Minibinder design against a nuclear transport factor 2 family protein

The target is a nuclear transport factor 2 family protein from a Chloroflexota bacterium.

Target sequence: MSADDRLAIIEAIQRYSHAVDSRDAEAYTALFSIRGVFQVTSVAHPEPFMYAEGHDGILEWVRGTMDSWGDVQTRHNQSGTVFDELSADTARTRTMLLESRKWPDRPLPGLWTQGVYTDDWVREPDGWRITRRALHLDIPPRPGR

Starting binder sequence: KSKFFKAFTKHMSKEQQEKLKKFFKKQLKEYKKENPDDDNEDFDGVEDMTLEDLVDIFGHSFL

Predicted starting complex, target first:
Amino acid sequence: MSADDRLAIIEAIQRYSHAVDSRDAEAYTALFSIRGVFQVTSVAHPEPFMYAEGHDGILEWVRGTMDSWGDVQTRHNQSGTVFDELSADTARTRTMLLESRKWPDRPLPGLWTQGVYTDDWVREPDGWRITRRALHLDIPPRPGR
Amino acid sequence: KSKFFKAFTKHMSKEQQEKLKKFFKKQLKEYKKENPDDDNEDFDGVEDMTLEDLVDIFGHSFL
Repeated sequence: MSADDRLAIIEAIQRYSHAVDSRDAEAYTALFSIRGVFQVTSVAHPEPFMYAEGHDGILEWVRGTMDSWGDVQTRHNQSGTVFDELSADTARTRTMLLESRKWPDRPLPGLWTQGVYTDDWVREPDGWRITRRALHLDIPPRPGR
Repeated sequence: KSKFFKAFTKHMSKEQQEKLKKFFKKQLKEYKKENPDDDNEDFDGVEDMTLEDLVDIFGHSFL
């Protein structure tokens, strides 16, 4: 166990935002373990209302989501990562999300949503991978884009 | 059925899909009430919407 493990996980969290915001669906999916899960809850719906599992499921879903955004520039601002667990081969983190968007026909960006990612991690031979990313939104999902 | 809708609902039972449809309908009605000047025609006819319609409206809001 080392400070290098903490730094590697923090960088992977940052690479998630860069992959999403640059529309790199393959880079996004590669952050998850092969059986990895992405799920979403909100204050209005505490049970998961979105759930994607495995690389094929995650890739198919993220491509559809990214395609729908067209020319909207998202910014997934992640900050304040804490380690609730860290062992030689597993970890658990919480990271705050503040998402803003810039619409091409508007002069200024606006806030879209906020929440917390709760992540479970496993060490694989070539790096740390997300086994579950659970996003809890502080507001109900918004319609549109 | 679009590939996006299939991926979105892949692990949901019929009962879970009905609950989600009701949840999204409620959220869209509340949004329209709070945002009366948003006249997006895609939001019209909430009571007749399918889950696929609602996933097209809401399913793009988060990663």

Every structure and binding outcome described here is a prediction, and nothing has been measured.

The first candidate carries the substitutions F58L and S61W, and is predicted to bind worse than the starting binder, which remains the reference. In binder helix 3, L58 covers target P141, R142 and P143 as phenylalanine does. In the binder's C-terminal tail, W61 rests against target R142 and G144 but gives up the serine's hydrogen bonds to target W112 and the R142 backbone. That loss is a plausible cost, though the two substitutions cannot be separated.

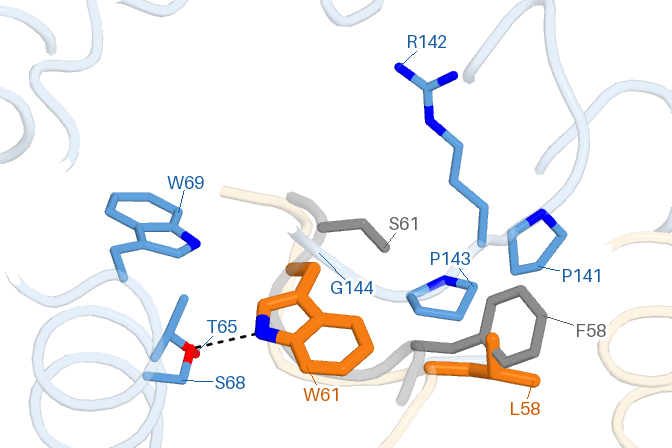
S61W and F58L, with old side chains in gray, new ones in orange, and target residues, including W69 and P141 to G144, in blue. Here and below, any dashes link polar atoms that lie close in one sampled model; the text counts only contacts that most of the models share.

K3F with L63K scores below the reference. Binder position 3 touches target E60 either way. At the tip of the tail, L63 sits among target V20, Y28, W61, V62, T65 and W69. Lysine adds a hydrogen bond to target T65 but loses Y28 and the backbone hydrogen bond to Y16. Placing a charge in this largely nonpolar pocket is probably costly.

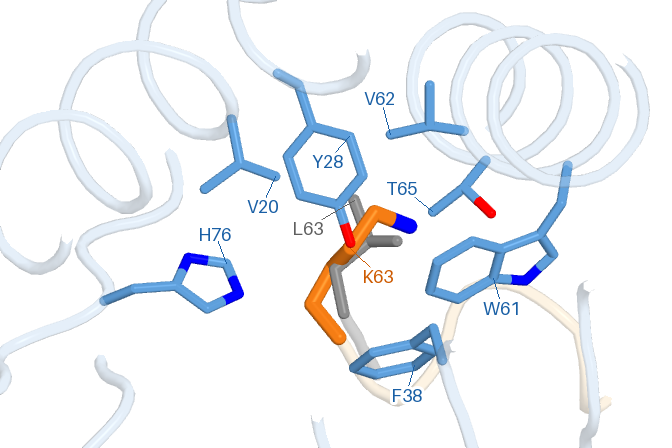
L63K among target V20, Y28, W61, T65 and H76.

Pairing L20E with S61N is expected to hurt. In binder helix 2, position 20 trades a nonpolar contact with target F49 for a hydrogen bond to H45. Binder N61 still touches target W112, but its backbone hydrogen bond moves to R101, and it bonds to target G144 while binder I57 stops doing so. Either the lost packing or the rearranged tail could be responsible.

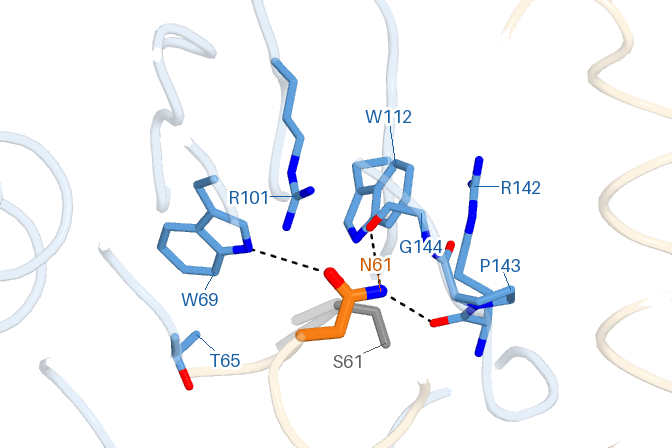
S61N beside target R101, W112, R142 and G144.

F8I with F58W is strongly disfavored by the calculation. In binder helix 1, isoleucine contacts target W61 in place of the M50 that phenylalanine reaches. Binder W58 stays on target P141 to P143, while binder Q27 and S61 lose packing against target P140 and W112, respectively. Removing one ring and enlarging another may spoil the fit, but the contacts do not say which matters more.

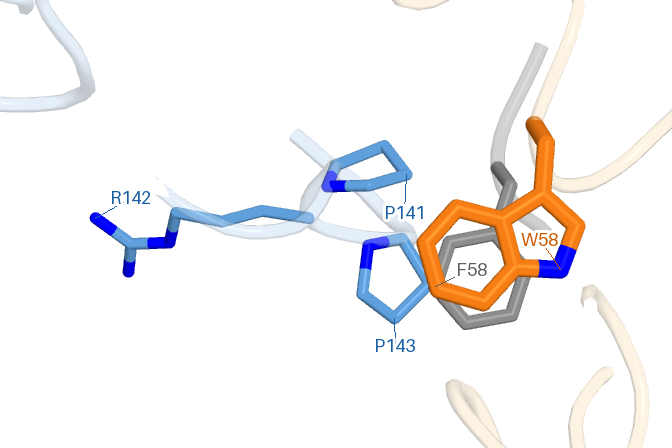
F58W against target P141, R142 and P143.

H60G is predicted to bind better and becomes the reference. In the binder's tail, histidine touches and hydrogen-bonds to target S68. Glycine gives that up, keeps the backbone hydrogen bond to target W69 and adds one to R101. Farther away, binder A7 gains a backbone hydrogen bond with target Y51. Glycine's small size and conformational freedom may let the main chain settle more comfortably.

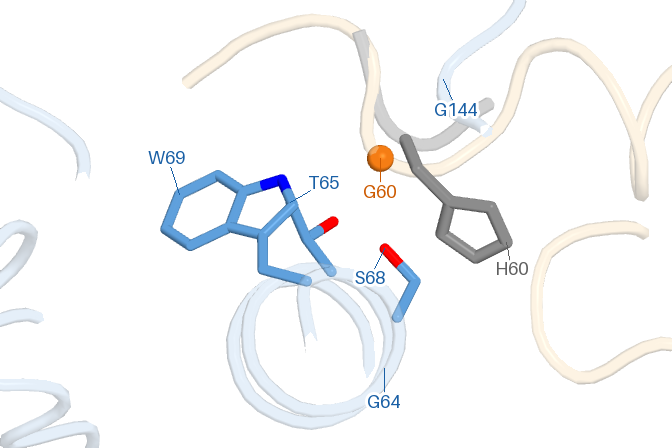
H60G near target T65, S68 and W69.

The combination of F8N and F58Y is predicted to be deleterious. In the reference, binder F8 lies against target F49, M50 and W61. Asparagine keeps M50 and hydrogen-bonds to the target backbone at F49 and Y51, but loses the aromatic packing, and binder A7 loses its bond to target Y51. Since binder Y58 keeps the same partners as F58, the polar residue at position 8 is the likelier cause.

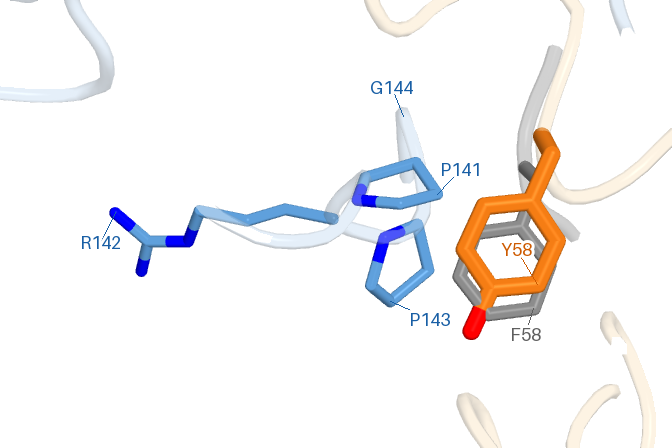
F58Y alongside target P141 to G144.

F23L with D56Y scores far below the reference. From binder helix 2, F23 spans target A44, H45 and P141, whereas leucine reaches only H45. In helix 3, Y56 replaces a salt bridge to target R145 with a hydrogen bond and packing. The candidate thus loses both a ring that bridges two target loops and a charge pair, and either could account for the drop.

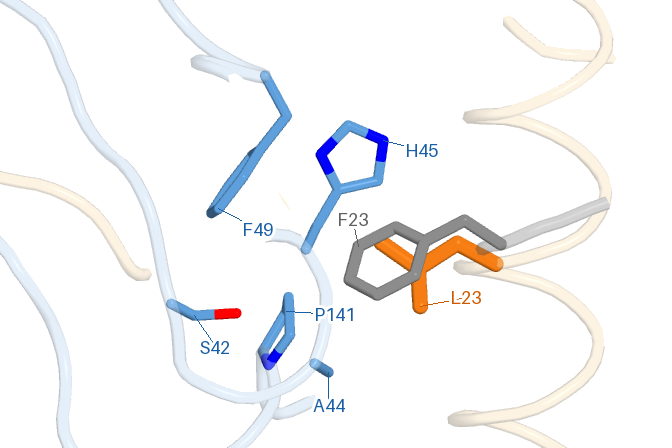
F23L near target A44, H45, F49 and P141.

A7F together with L63A is favored by the calculation, and both substitutions join H60G in the reference. In binder helix 1, A7 touches target M50 and W61. Phenylalanine extends this to Y51, A52, G57 and E60 while keeping the backbone hydrogen bond with Y51. Binder A63 withdraws from most of the pocket, retaining target W69 and a backbone hydrogen bond to Y16. The broader coverage at position 7 is an appealing explanation, but whether L63A helps or is simply tolerated remains open.

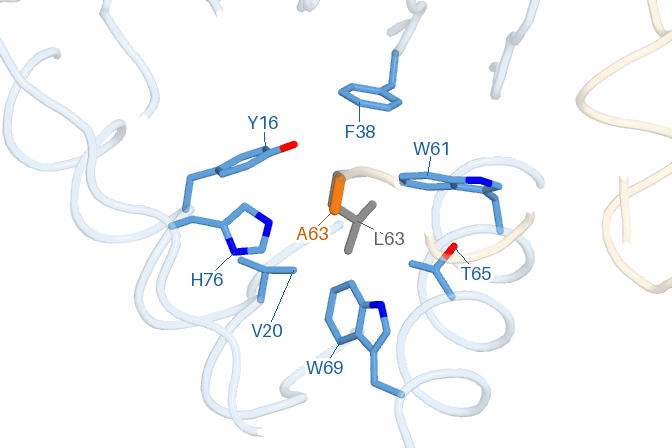
L63A among target Y16, V20, W61, T65 and W69.

K3R is predicted to be neutral, so the reference keeps K3. Near the binder's N terminus, arginine still touches target G64 and exchanges a hydrogen bond to that residue's backbone for a salt bridge with target D67. The two long, positive side chains appear interchangeable here.

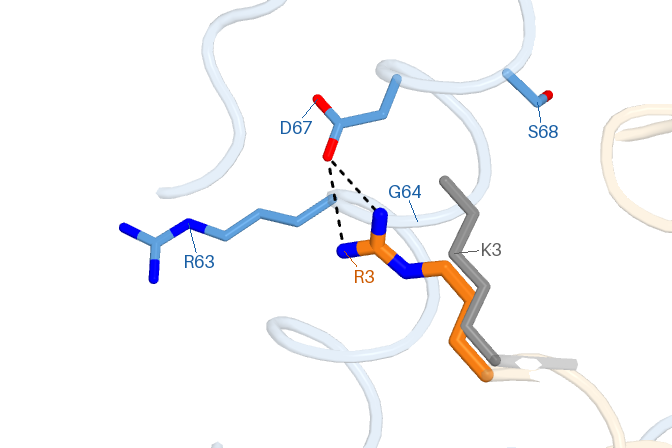
K3R beside target G64 and D67.

F24Y is predicted to bind much worse. This binder helix 2 residue keeps its contact with target F49 and adds P141, so the contacts alone do not explain the result. One possibility is that the added hydroxyl, which finds no hydrogen-bond partner on the target, is costly to bury between nonpolar side chains.

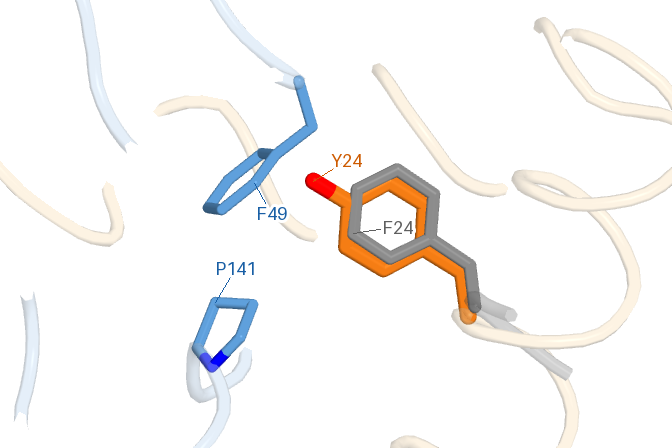
F24Y with target F49 and P141.

The candidate carrying F7H and G60K scores below the reference. Binder H7 leaves the phenylalanine's site, including the backbone bond with target Y51, and instead meets target E53 and D56. Binder K60 touches target G64 and T65 but lacks glycine's backbone bond to R101. The binder also shifts on the target, making the cost hard to assign to either substitution.

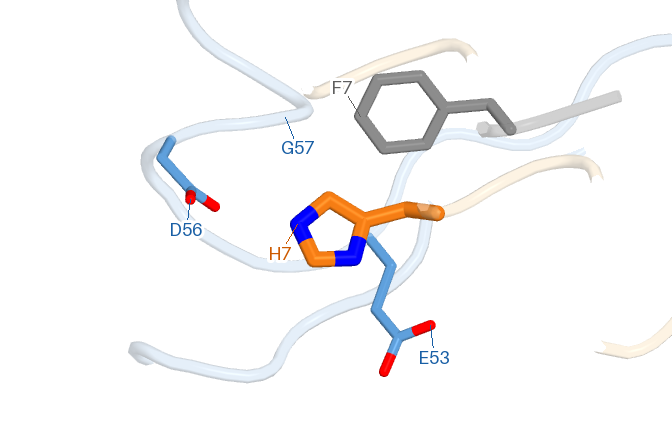
F7H near target E53, D56 and G57, with the old binder laid onto the new pose.

I57L is expected to make little difference and is not kept. In binder helix 3, leucine preserves the backbone hydrogen bond with target G144 but no longer touches P143, which binder L28 now reaches. Salt bridges from binder D42 and D56 to target R145 also disappear, suggesting that these charge pairs are dispensable or that the new packing offsets them.

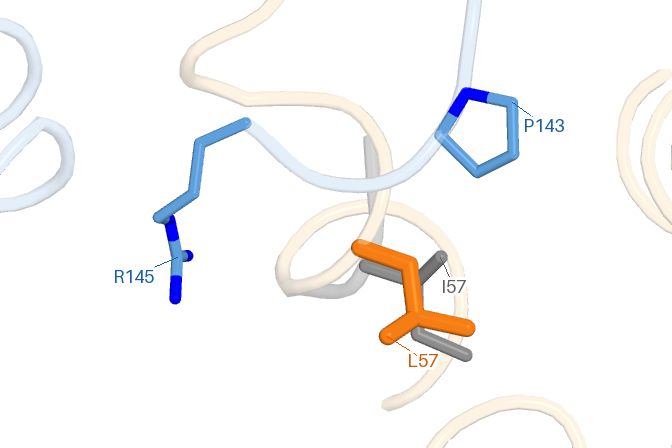
I57L next to target P143 and R145.

F43Y with G59A scores about level with the reference, which stays unchanged. In the loop before binder helix 3, tyrosine keeps the contact with target P143 and adds a hydrogen bond to the R145 backbone. At the end of that helix, G59 only grazes target S68 and G144, whereas alanine meets W61. Together these additions bring no clear predicted gain.

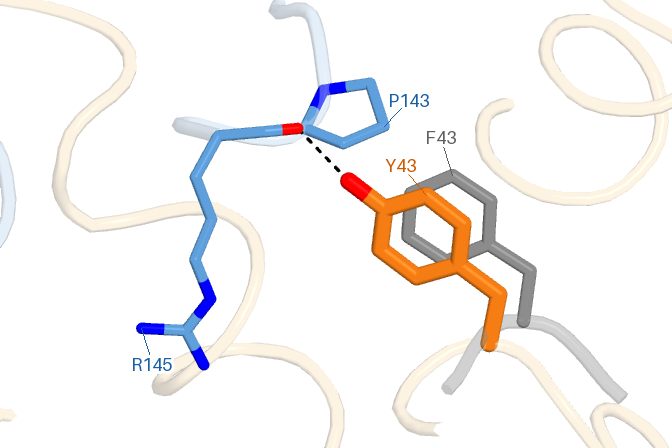
F43Y beside target P143 and R145.

F7L is predicted to be strongly deleterious. Leucine retains target E60 and W61 but loses M50, Y51, A52 and G57, along with the backbone hydrogen bond to Y51. Because the substitution is made alone, it shows directly how much the prediction depends on binder F7. Hydrophobicity seems insufficient without the ring's breadth and reach.

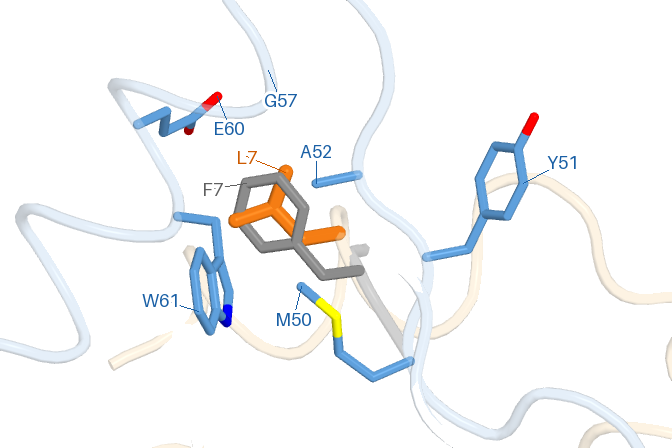
F7L among target M50, Y51, A52, G57, E60 and W61.

F4N is neither favored nor disfavored, and F4 stays. In binder helix 1, phenylalanine lies against target G64 and T65. Asparagine touches target W61 and G64 and hydrogen-bonds to T65 and the W61 backbone. Polar contacts apparently can stand in for the ring along this part of the target helix.

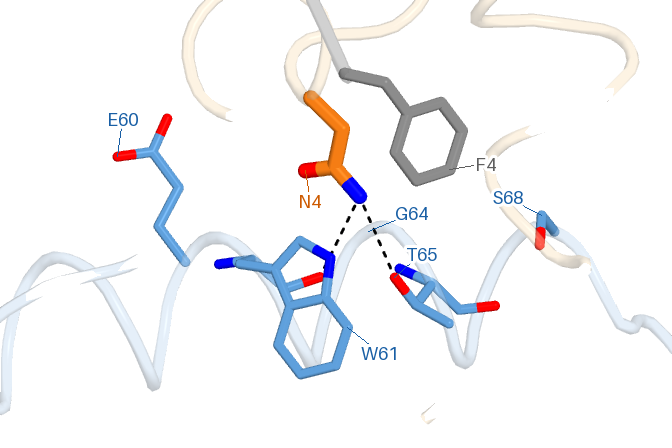
F4N against target W61, G64 and T65.

A63W is expected to hurt substantially. Tryptophan reaches target Y28, F38, W61, V62 and T65, but gives up alanine's contact with W69, and its backbone bonds to target H76 and Y117 instead of Y16. Binder K3 and F4 also lose contacts with the target helix. The bulky ring may fill the pocket only at the price of strain, so touching more of the target need not improve a design.

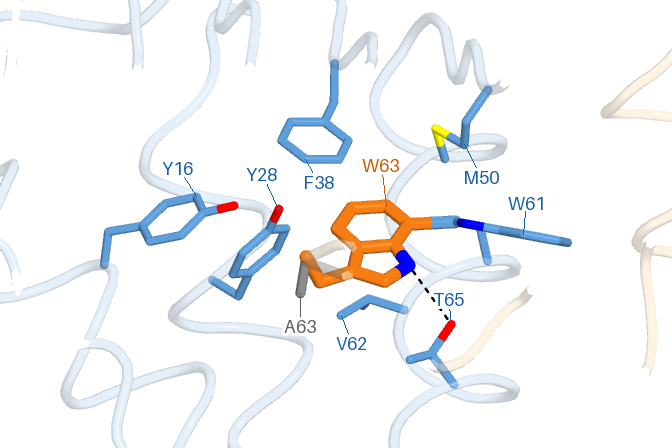
A63W among target Y16, Y28, F38, W61 and T65.

H11G with F43Y is predicted to be neutral, and neither is carried forward. In the loop after binder helix 1, glycine loses histidine's contact with target Y51 and its hydrogen bond to E53. Binder Y43 again adds a bond to the target R145 backbone. Unless the effects cancel, neither the histidine nor the hydroxyl appears to contribute much.

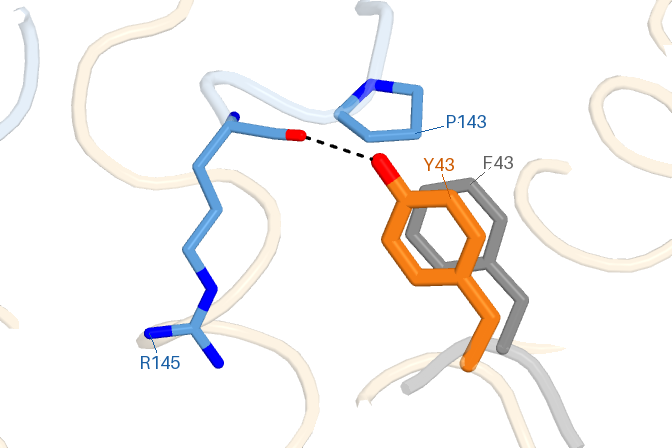
F43Y with target P143 and R145.

M12K with G59A is predicted to bind better and becomes the reference. In the loop after binder helix 1, M12 only brushes target P48 and F49, while lysine hydrogen-bonds to the P48 backbone. Binder A59 again gains target W61, and binder L28, F43 and F62 pick up target P143, G144 and P141, respectively. The neutral result for G59A with F43Y points toward M12K, although neither substitution is tested alone.

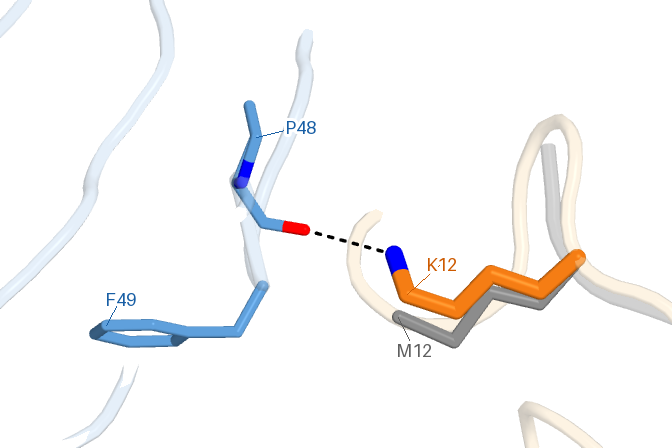
M12K beside target P48 and F49.

This candidate is the best overall. It carries A7F, M12K, G59A, H60G and L63A, has a confidently modelled interface, and is predicted to bind far better than the starting binder.

Final binder sequence: KSKFFKFFTKHKSKEQQEKLKKFFKKQLKEYKKENPDDDNEDFDGVEDMTLEDLVDIFAGSFA

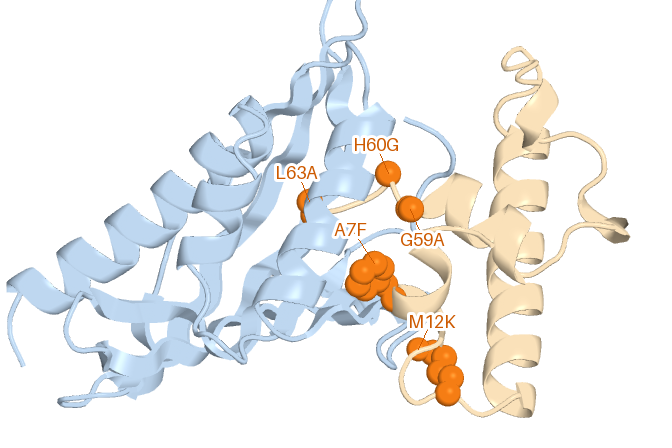
The whole final complex, with the target in pale blue, the binder in pale orange, and side chains that differ from the start as orange spheres.

The predictions favor a binder that sets phenylalanine rings against the target's F49 to A52 strand, its W61 helix and its P141 to P143 loop. The clearest cases are binder F7, where leucine is strongly disfavored, and F24, where even an added hydroxyl is. Binder F8, F23 and F58 also look worth keeping, though that evidence comes from paired substitutions. Binder F62 contacts all these regions but is untested.

In the tail, the calculation favors small side chains and a main chain able to hydrogen-bond: binder G60 to target W69 and R101, binder S61 to target W112, and binder A63 to target Y16. Of these, only the benefit of glycine over the starting residue is isolated. Tryptophan at binder position 63 is best avoided, and candidates with lysine at 60 or 63, or with tryptophan or asparagine at 61, also score lower, each alongside a second substitution.

Binder K12, bonded to the target P48 backbone, is favored together with A59 against target W61. Binder positions 3, 4, 11, 43 and 57 accept the substitutions tried with little predicted change, which makes them the most plausible places to vary while the aromatic contacts and the compact tail stay in place.